The target is an RGS domain-containing protein from Rhabditida.

Target sequence: MPDTVGVEYPRAASWASGSCAAVLKDEKGCQLFRCFLYEALAEENLSFVEAVDKLKKMKNTDEKKTYAKEIVQLYSPYINLSSGAMKSLKDAVESENVDSEGFAAAVKEVKRLLENDQFPRFRRSEIYLNYLEELLPRAYAERWATSFEALLGNHVSSCTAIIRYENQAGSY

Starting minibinder: MKIILSEQEIKDDLAVLKLLFERLRSKGYSNEEAFEILKEKYPFAFALLKQYMSEEEIFEIFKSN

Computed backbone of the complex, before any changes:
């Protein structure tokens, strides 16, 4: 479905009161949040969660074990985990079966950081607010234009009325 | 003229404008200055919300914690 401003703005506006999980499921929302995390030097947190999700979907035991070691090696210097969660990660990659609880504690801690710390900061960030400001005047102009069409009953030159009204909205 | 919004759409629009208000406050504008700036910048958004509540009610929502 093509995204007009009449669809895009309500979706983006819903993130102001919505959950981190809902934003991460939206392609544009995830893109913006990742950009925020990159500028905040915290993108590794989201990348770690995504890497563990990929690990959980792997079927080959040897490939899974190799990838699990790579995850721990790459991310452990950078992600902020409790000592217990870090130990569980390191112990898990040394076990025979990587599909263990060893990653669950780390993922839970990192998700909590994303949800309770980083996402509220994203909602107050210039990245999100500038995106909203880009959409907001045109979304409201479209809402008013739709009301003009409903009022006029598809009779006369509703396009002409909409054009004159939108010139004012675009300026303010 | 009347534009129909759901309760959720009104809530989301207020939340958006409140965030923009708070950004202006963080830049040093007073509550009154920040509110006037938003009204001048987004007149159609305020016109729409004023179909559902008074301007004073909107201001109180923005000032609340």
């Amino acid at each position: 479905m093509p995204d007009t401003v009449g669809v895009e703005y309500p979706r983006a506006a819903s993130w102001a009161s919505g959950s981190c999980a809902a934003v991460l499921k939206d392609e544009k929302g995830c893109q913006l949040f990742r950009c925020f995390l990159y500028e905040a030097l915290a993108e590794e947190n989201l990348s770690f969660v995504e890497a563990v999700d990929k690990l959980k979907k792997m079927k080959n035991t040897d490939e899974k074990k190799t990838y699990a070691k790579e995850i721990v090696q790459l991310y452990s210097p950078y992600i902020n985990l409790s000592s217990g969660a870090m130990k569980s990660l390191k112990d898990a990659v040394e076990s025979e079966n990587v599909d263990s609880e060893g990653f669950a504690a780390a993922v839970k801690e990192v998700k909590r950081l994303l949800e309770n710390d980083q996402f509220p900061r994203f909602r107050r960030s210039e990245i999100y607010l500038n995106y909203l400001e880009e959409l907001l005047p045109r979304a409201y102009a479209e809402r008013w234009a739709t009301s003009f069409e409903a009022l006029l009953g598809n009779h006369v030159s509703s396009c002409t009325a909409i054009i004159r009204y939108e010139n004012q909205a675009g300026s303010y | 003229m009347k534009i129909i919004l759901s309760e959720q759409e009104i809530k989301d629009d207020l939340a958006v404008l409140k965030l923009l208000f708070e950004r202006l406050r963080s830049k040093g504008y007073s509550n009154e200055e920040a509110f006037e700036i938003l009204k001048e910048k987004y007149p159609f958004a305020f016109a729409l919300l004023k179909q559902y509540m008074s301007e004073e009610e909107i201001f109180e929502i923005f000032k609340s914690n």

Every structure here is computed, and every statement about binding comes from a prediction of the interface, not from a measurement.

## Candidate 1: positions 5 and 48

Problem: What happens when the binder changes leucine 5 to lysine and leucine 48 to histidine?

Solution: Predicted binding is weaker, so the starting design remains the template, the best design so far. No reliable pose emerges. Leu5, in the opening loop, only grazes the target's Arg143, whereas Leu48, in helix 3, rests on the target's Tyr140 and Trp144. A more polar residue may suit those rings poorly, or lysine may repel the arginine.

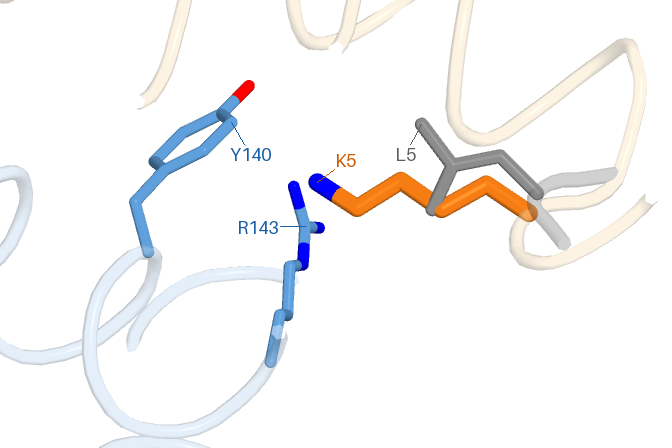
Leucine 5 to lysine, laid onto the earlier pose near Tyr140 and Arg143, with the old side chain gray, the new one orange and target residues blue. Dashes in these pictures mark polar contacts in a single prediction; the text counts only contacts that most of the models share.

## Candidate 2: positions 45 and 47

Problem: How does binder helix 3 take alanine 45 to threonine with alanine 47 to lysine?

Solution: The pair is predicted to be harmless but no real gain, and the template stays. The binder adopts a different pose. The alanines lay against the target's Tyr140 and Trp144; now Thr45 hydrogen-bonds to its Tyr38 and Lys47 meets its Leu74. This says little about what the original site tolerates.

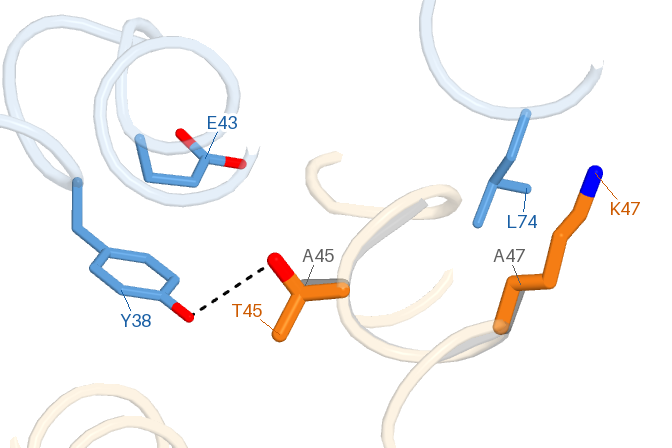
Alanine 45 to threonine and alanine 47 to lysine, with the old binder laid onto the new pose near target Tyr38, Glu43 and Leu74.

## Candidate 3: position 47

Problem: What about alanine 47 to methionine alone?

Solution: This is predicted to be helpful and becomes the template. Like alanine, Met47 touches the target's Trp144, but its longer, flexible, nonpolar side chain probably covers the ring better.

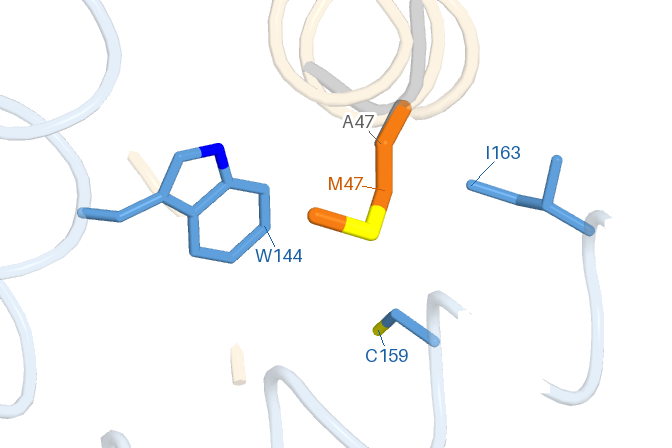
Alanine 47 to methionine, with the old binder laid onto the new pose near target Trp144, Cys159 and Ile163.

## Candidate 4: positions 17 and 20

Problem: In binder helix 1, what follows from leucine 17 to histidine and leucine 20 to asparagine?

Solution: The changes are predicted to be harmful and are dropped. The candidate has no dependable pose. In the template, Leu17 brushes the target's Leu136 and Leu20 sits against its Leu129 and Glu133. Polar replacements plausibly weaken this oily contact, though neither is tested alone.

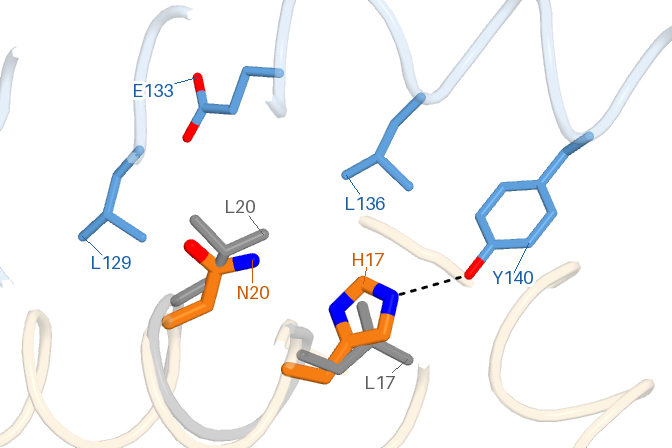
Leucine 17 to histidine and leucine 20 to asparagine, with target Leu129, Glu133, Leu136 and Tyr140.

## Candidate 5: positions 5 and 44

Problem: Suppose the binder changes leucine 5 to alanine and phenylalanine 44 to tyrosine. What results?

Solution: Predicted binding is much stronger, and both changes enter the template. Ala5 still only skims the target's Arg143. Tyr44, in helix 3, keeps phenylalanine's packing on the target's Tyr140 and Trp144 and its backbone hydrogen bond to Trp144. The binder's Glu9 gains a salt bridge to Arg143, which may contribute, but the contacts hardly explain so large a gain.

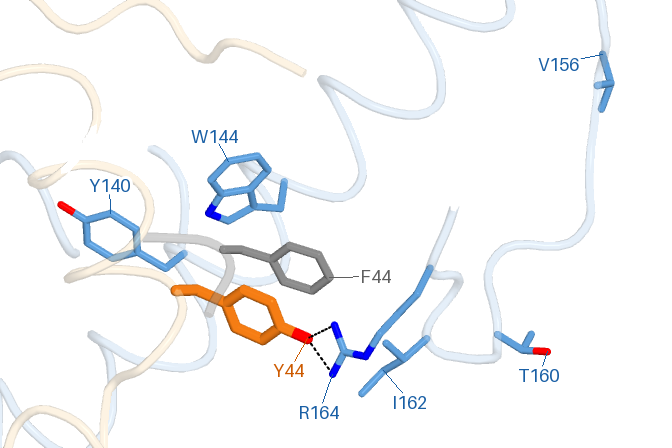
Phenylalanine 44 to tyrosine, with target residues including Tyr140 and Trp144.

## Candidate 6: positions 3 and 44

Problem: What do isoleucine 3 to valine and tyrosine 44 to glutamate do to the binder?

Solution: Together they give stronger predicted binding and are carried forward. Val3, in the opening loop, meets the target's Arg143 and Trp144 as isoleucine did. Glu44 gives up the target's Tyr140 but keeps its packing and backbone bond with Trp144. The salt bridge from binder Glu9 disappears. These losses leave the gain unexplained, but position 44 evidently can do without a ring.

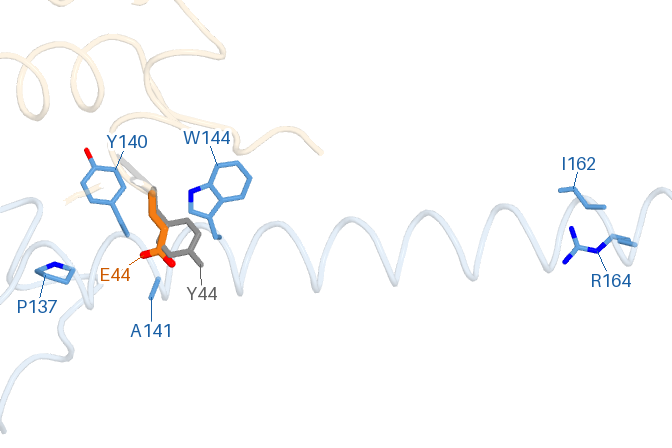
Tyrosine 44 to glutamate, with target residues including Pro137, Tyr140 and Trp144.

## Candidate 7: positions 41 and 44

Problem: How does the binder fare with lysine 41 to arginine and glutamate 44 to phenylalanine?

Solution: Predicted binding is far weaker, and the template stands. Arg41, in helix 2, preserves the salt bridge to the target's Glu133. Phe44 retains the target's Trp144 and adds its Tyr140 and Tyr172. Added contacts therefore need not help, and they do not reveal which change is costly.

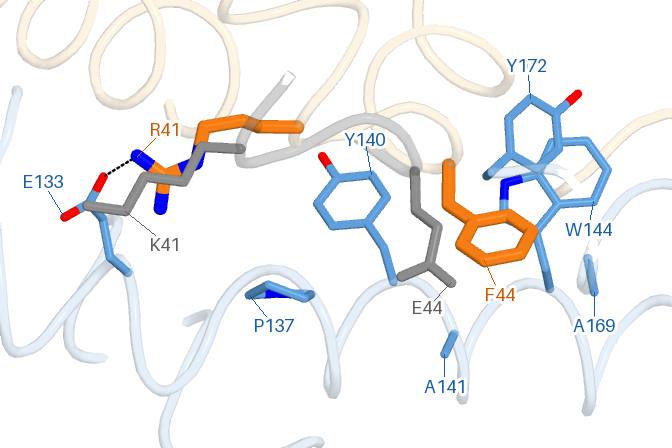
Lysine 41 to arginine and glutamate 44 to phenylalanine, with target residues including Glu133, Tyr140, Trp144 and Tyr172.

## Candidate 8: positions 13 and 19

Problem: What if binder helix 1 takes aspartate 13 to glutamate and leucine 19 to glutamate?

Solution: The prediction is that this is harmful, so neither is kept. Glu13 still hydrogen-bonds to the target's Tyr9 and Tyr140 but loses the salt bridge to its Arg143, which pairs with binder Glu9 instead. Glu19 abandons leucine's packing on the target's Ala16 and Leu129 and makes only glancing contacts. A longer acid at 13 and a charge on a nonpolar patch at 19 are both plausible costs.

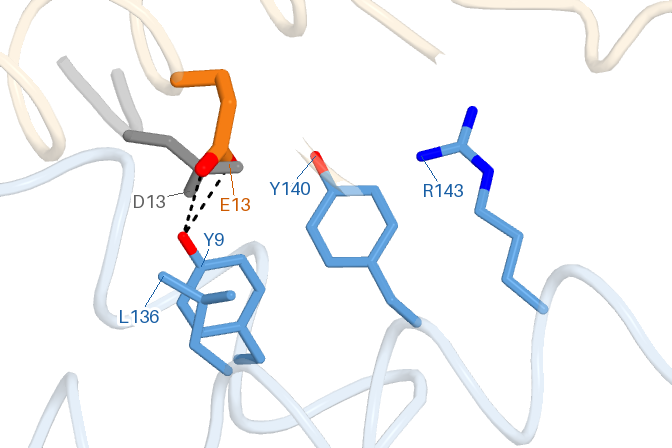
Aspartate 13 to glutamate, with target Tyr9, Leu136, Tyr140 and Arg143.

## Candidate 9: positions 45 and 51

Problem: In binder helix 3, what comes of alanine 45 to proline and glutamine 51 to glutamate?

Solution: Predicted binding is about the same, and the template is unchanged. Pro45 keeps the target's Tyr140 and adds its Leu136, while position 51 loses a faint touch on its Trp144. Proline may be tolerated because it sits near the helix's start, where its missing backbone hydrogen matters little.

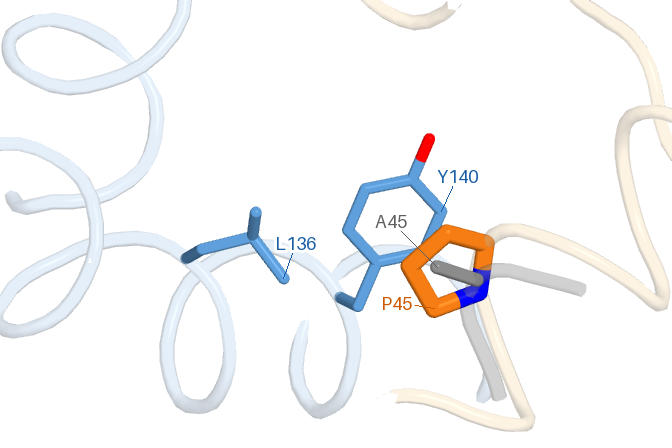
Alanine 45 to proline, with target Leu136 and Tyr140.

## Candidate 10: positions 19 and 41

Problem: What is the effect on the binder of leucine 19 to phenylalanine with lysine 41 to alanine?

Solution: The pair is predicted to be very harmful and is set aside. Phe19 keeps the target's Ala16 but trades its Leu129 for Arg123 and Arg124. Ala41 cannot form lysine's salt bridge to the target's Glu133. Either loss could matter, and a new bridge from binder Glu22 to Arg124 does not compensate.

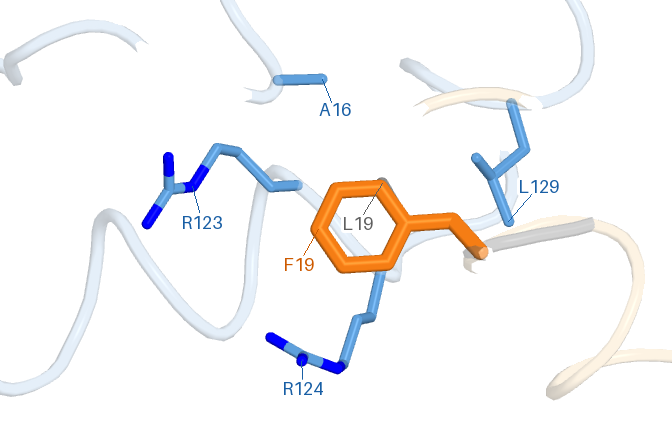
Leucine 19 to phenylalanine, with the old binder laid onto the new pose near target Ala16, Arg123, Arg124 and Leu129.

## Candidate 11: positions 12 and 41

Problem: And if the binder changes aspartate 12 to asparagine and lysine 41 to leucine?

Solution: Much weaker binding is predicted, leaving the template in place. Asn12, in helix 1, reproduces aspartate's packing on the target's Ala13 and Ser14 and its hydrogen bond to Ser17. Leu41 loses the target's Glu133. That missing salt bridge is a natural suspect, but candidate 7 keeps it and also suffers, and removing the charge at 12 could matter too.

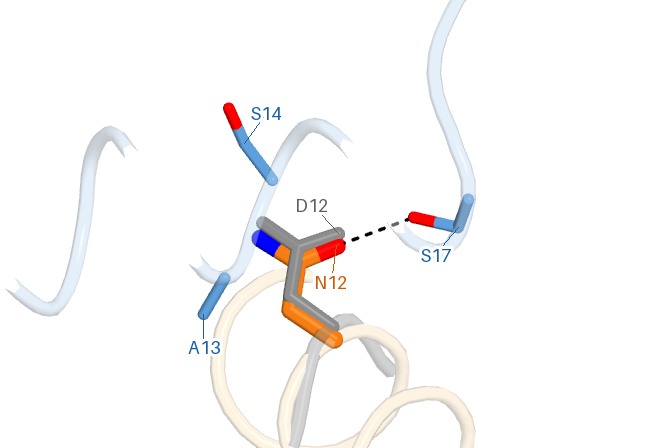
Aspartate 12 to asparagine, with target Ala13, Ser14 and Ser17.

## Candidate 12: positions 15 and 17

Problem: How does binder helix 1 respond to alanine 15 to glycine and leucine 17 to arginine?

Solution: Predicted binding falls sharply, and both are discarded. Gly15 loses the target's Ala16, Arg17 presses on its Leu136 where leucine only brushed it, and the pose shifts. Binder Asp13 loses its salt bridge and Glu44 its backbone bond. Glycine may loosen the helix, or the bulky arginine may displace it.

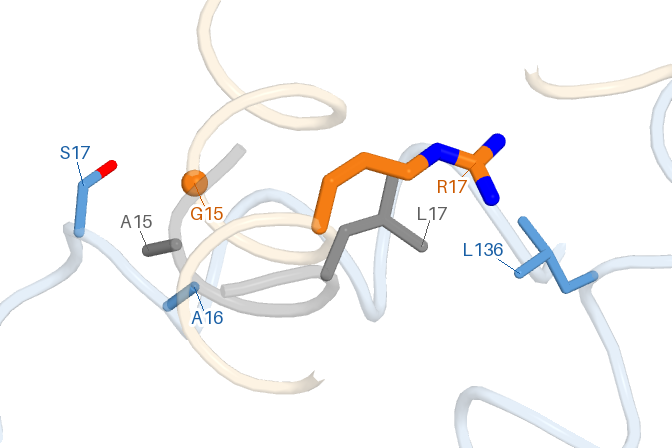
Alanine 15 to glycine and leucine 17 to arginine, with target Ala16, Ser17 and Leu136.

## Candidate 13: positions 16 and 51

Problem: What do valine 16 to isoleucine and glutamine 51 to isoleucine bring to the binder?

Solution: They are predicted to be strongly harmful, so the template holds. Ile16, in helix 1, adds the target's Tyr9 to valine's partners, Ala13 and Leu132, and Ile51 settles onto the target's Trp144. Meanwhile binder Met1, Val3 and Ala15 each lose packing, suggesting that the new side chains disturb a close fit.

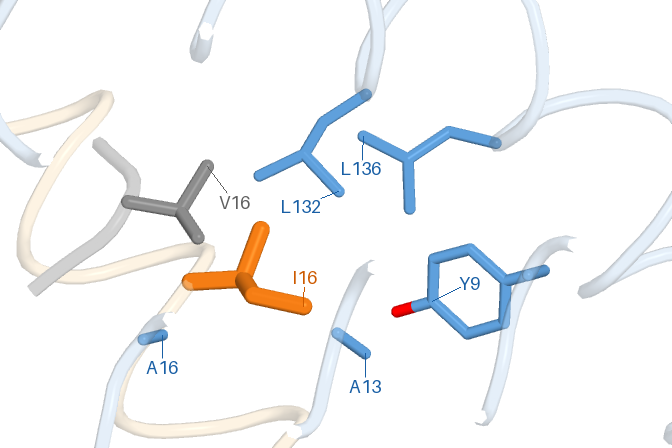
Valine 16 to isoleucine, with target residues including Tyr9, Ala13 and Leu132.

## Candidate 14: position 42

Problem: In the binder loop between helices 2 and 3, what does tyrosine 42 to methionine do?

Solution: This change alone makes predicted binding far weaker and is not kept. Met42 still lies against the target's Leu136 and Pro137 but loses tyrosine's hydrogen bond and packing with Glu133. The site seems to need both a nonpolar body and a hydroxyl that reaches the acid.

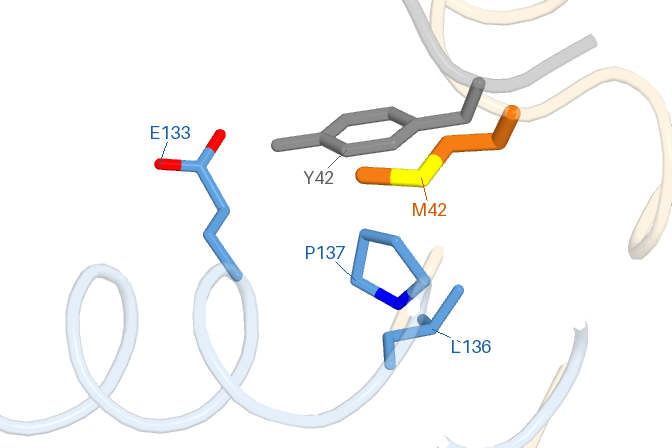
Tyrosine 42 to methionine, with target Glu133, Leu136 and Pro137.

## Candidate 15: positions 8 and 42

Problem: What about the binder's glutamine 8 to glutamate with tyrosine 42 to leucine?

Solution: A large drop in binding is predicted, and the template remains. Position 8, in helix 1, loses only a slight touch on the target's Ser17. Leu42, like methionine, keeps the target's Leu136 and Pro137 but not Glu133, so the missing tyrosine is the likelier cause.

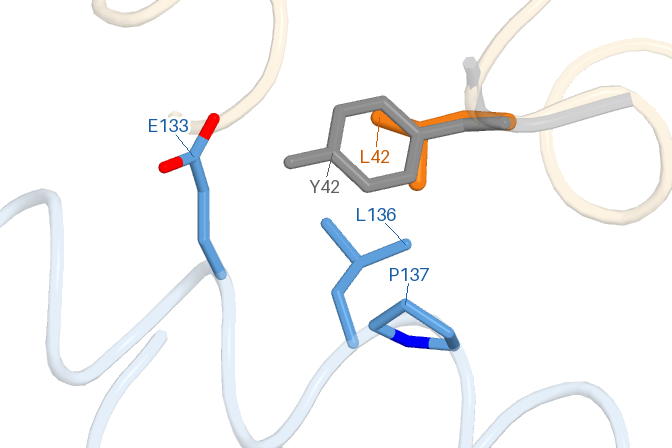
Tyrosine 42 to leucine, with target Glu133, Leu136 and Pro137.

## Candidate 16: positions 1 and 20

Problem: How does the binder take methionine 1 to isoleucine and leucine 20 to tyrosine?

Solution: Both are dropped, as the pair is predicted to be very harmful. Ile1 retains the target's Trp144, Phe148 and Leu151 but loses Ser147. Tyr20 stays on the target's Leu129 and hydrogen-bonds to the backbone there and at Glu133, while binder Tyr42 comes off the target's Pro137. The larger ring may crowd this region, though the change at 1 could share the cost.

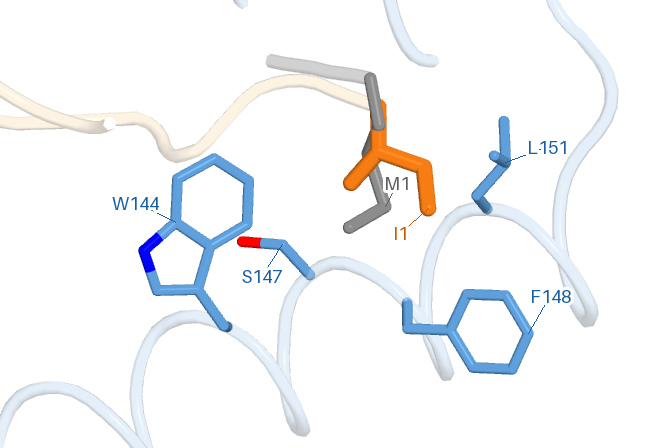
Methionine 1 to isoleucine, with the old binder laid onto the new pose near target Trp144, Ser147, Phe148 and Leu151.

## Candidate 17: position 45

Problem: What does the binder's alanine 45 to valine do by itself?

Solution: It is predicted to be harmless, without displacing the template. Val45 touches the target's Leu136 as well as Tyr140, and binder Glu9 bridges to the target's Arg143. There appears to be room here but little reward for filling it.

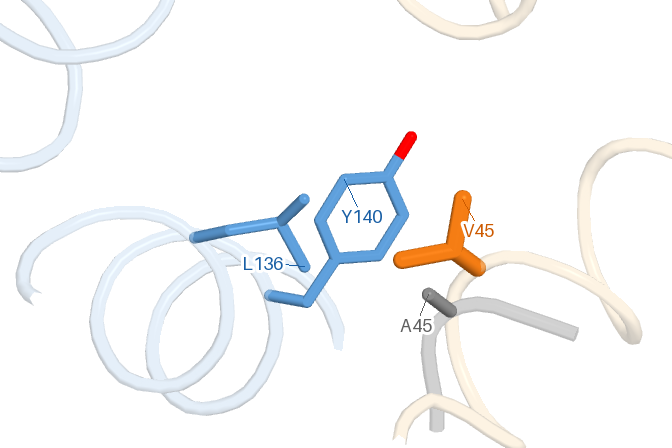
Alanine 45 to valine, with target Leu136 and Tyr140.

## Candidate 18: position 45

Problem: And the binder's alanine 45 to tyrosine?

Solution: Predicted binding is essentially unchanged, so alanine stays. Tyr45 packs against the target's Leu136 and Tyr140 and hydrogen-bonds to their backbone. However, binder Asp12 loses its bond to the target's Ser17, and Asp13 its bond to Tyr140. Gains and losses may cancel.

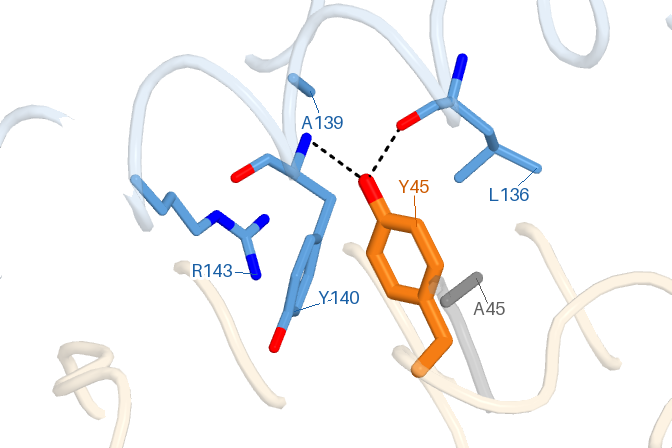
Alanine 45 to tyrosine, with target Leu136, Ala139, Tyr140 and Arg143.

## What the predictions favor

The best design is candidate 6, with a confidently modelled interface and much stronger predicted binding than the start. It carries isoleucine 3 to valine, leucine 5 to alanine, phenylalanine 44 to glutamate and alanine 47 to methionine.

Final minibinder: MKVIASEQEIKDDLAVLKLLFERLRSKGYSNEEAFEILKEKYPEAFMLLKQYMSEEEIFEIFKSN

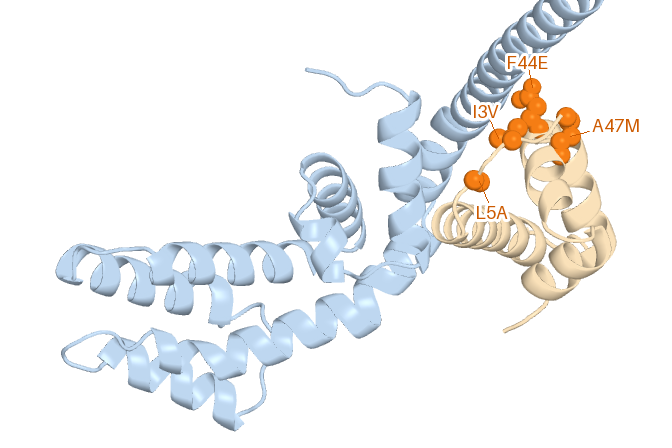
The whole final complex, with the target pale blue, the binder pale orange and side chains that differ from the start as orange spheres.

The predictions favor nonpolar side chains around the target's Trp144 and Tyr140, supplied by binder Met1, Val3, Met47 and Leu48. Position 44 holds Trp144 through a backbone bond, with glutamate in the best design. Along helix 1, they favor modestly sized nonpolar residues: Ala15, Val16, Leu19 and Leu20 cover the target's Ala13, Ala16, Leu129 and Leu132.

Polar contacts complete the interface. Binder Asp12 bonds to the target's Ser17, and Asp13 to its Tyr9, Tyr140 and Arg143. The target's Glu133 is held by binder Arg23, Lys41 and Tyr42, with Arg23 also reaching Glu126 and Asn130.

The clearest single-change evidence favors methionine at 47 and tyrosine at 42, while position 45 accepts varied sizes without predicted gain. Paired changes argue more tentatively against replacing Lys41, putting polar residues at 17, 19, 20 or 48, using glycine at 15, or adding bulk at 16, 19 or 20.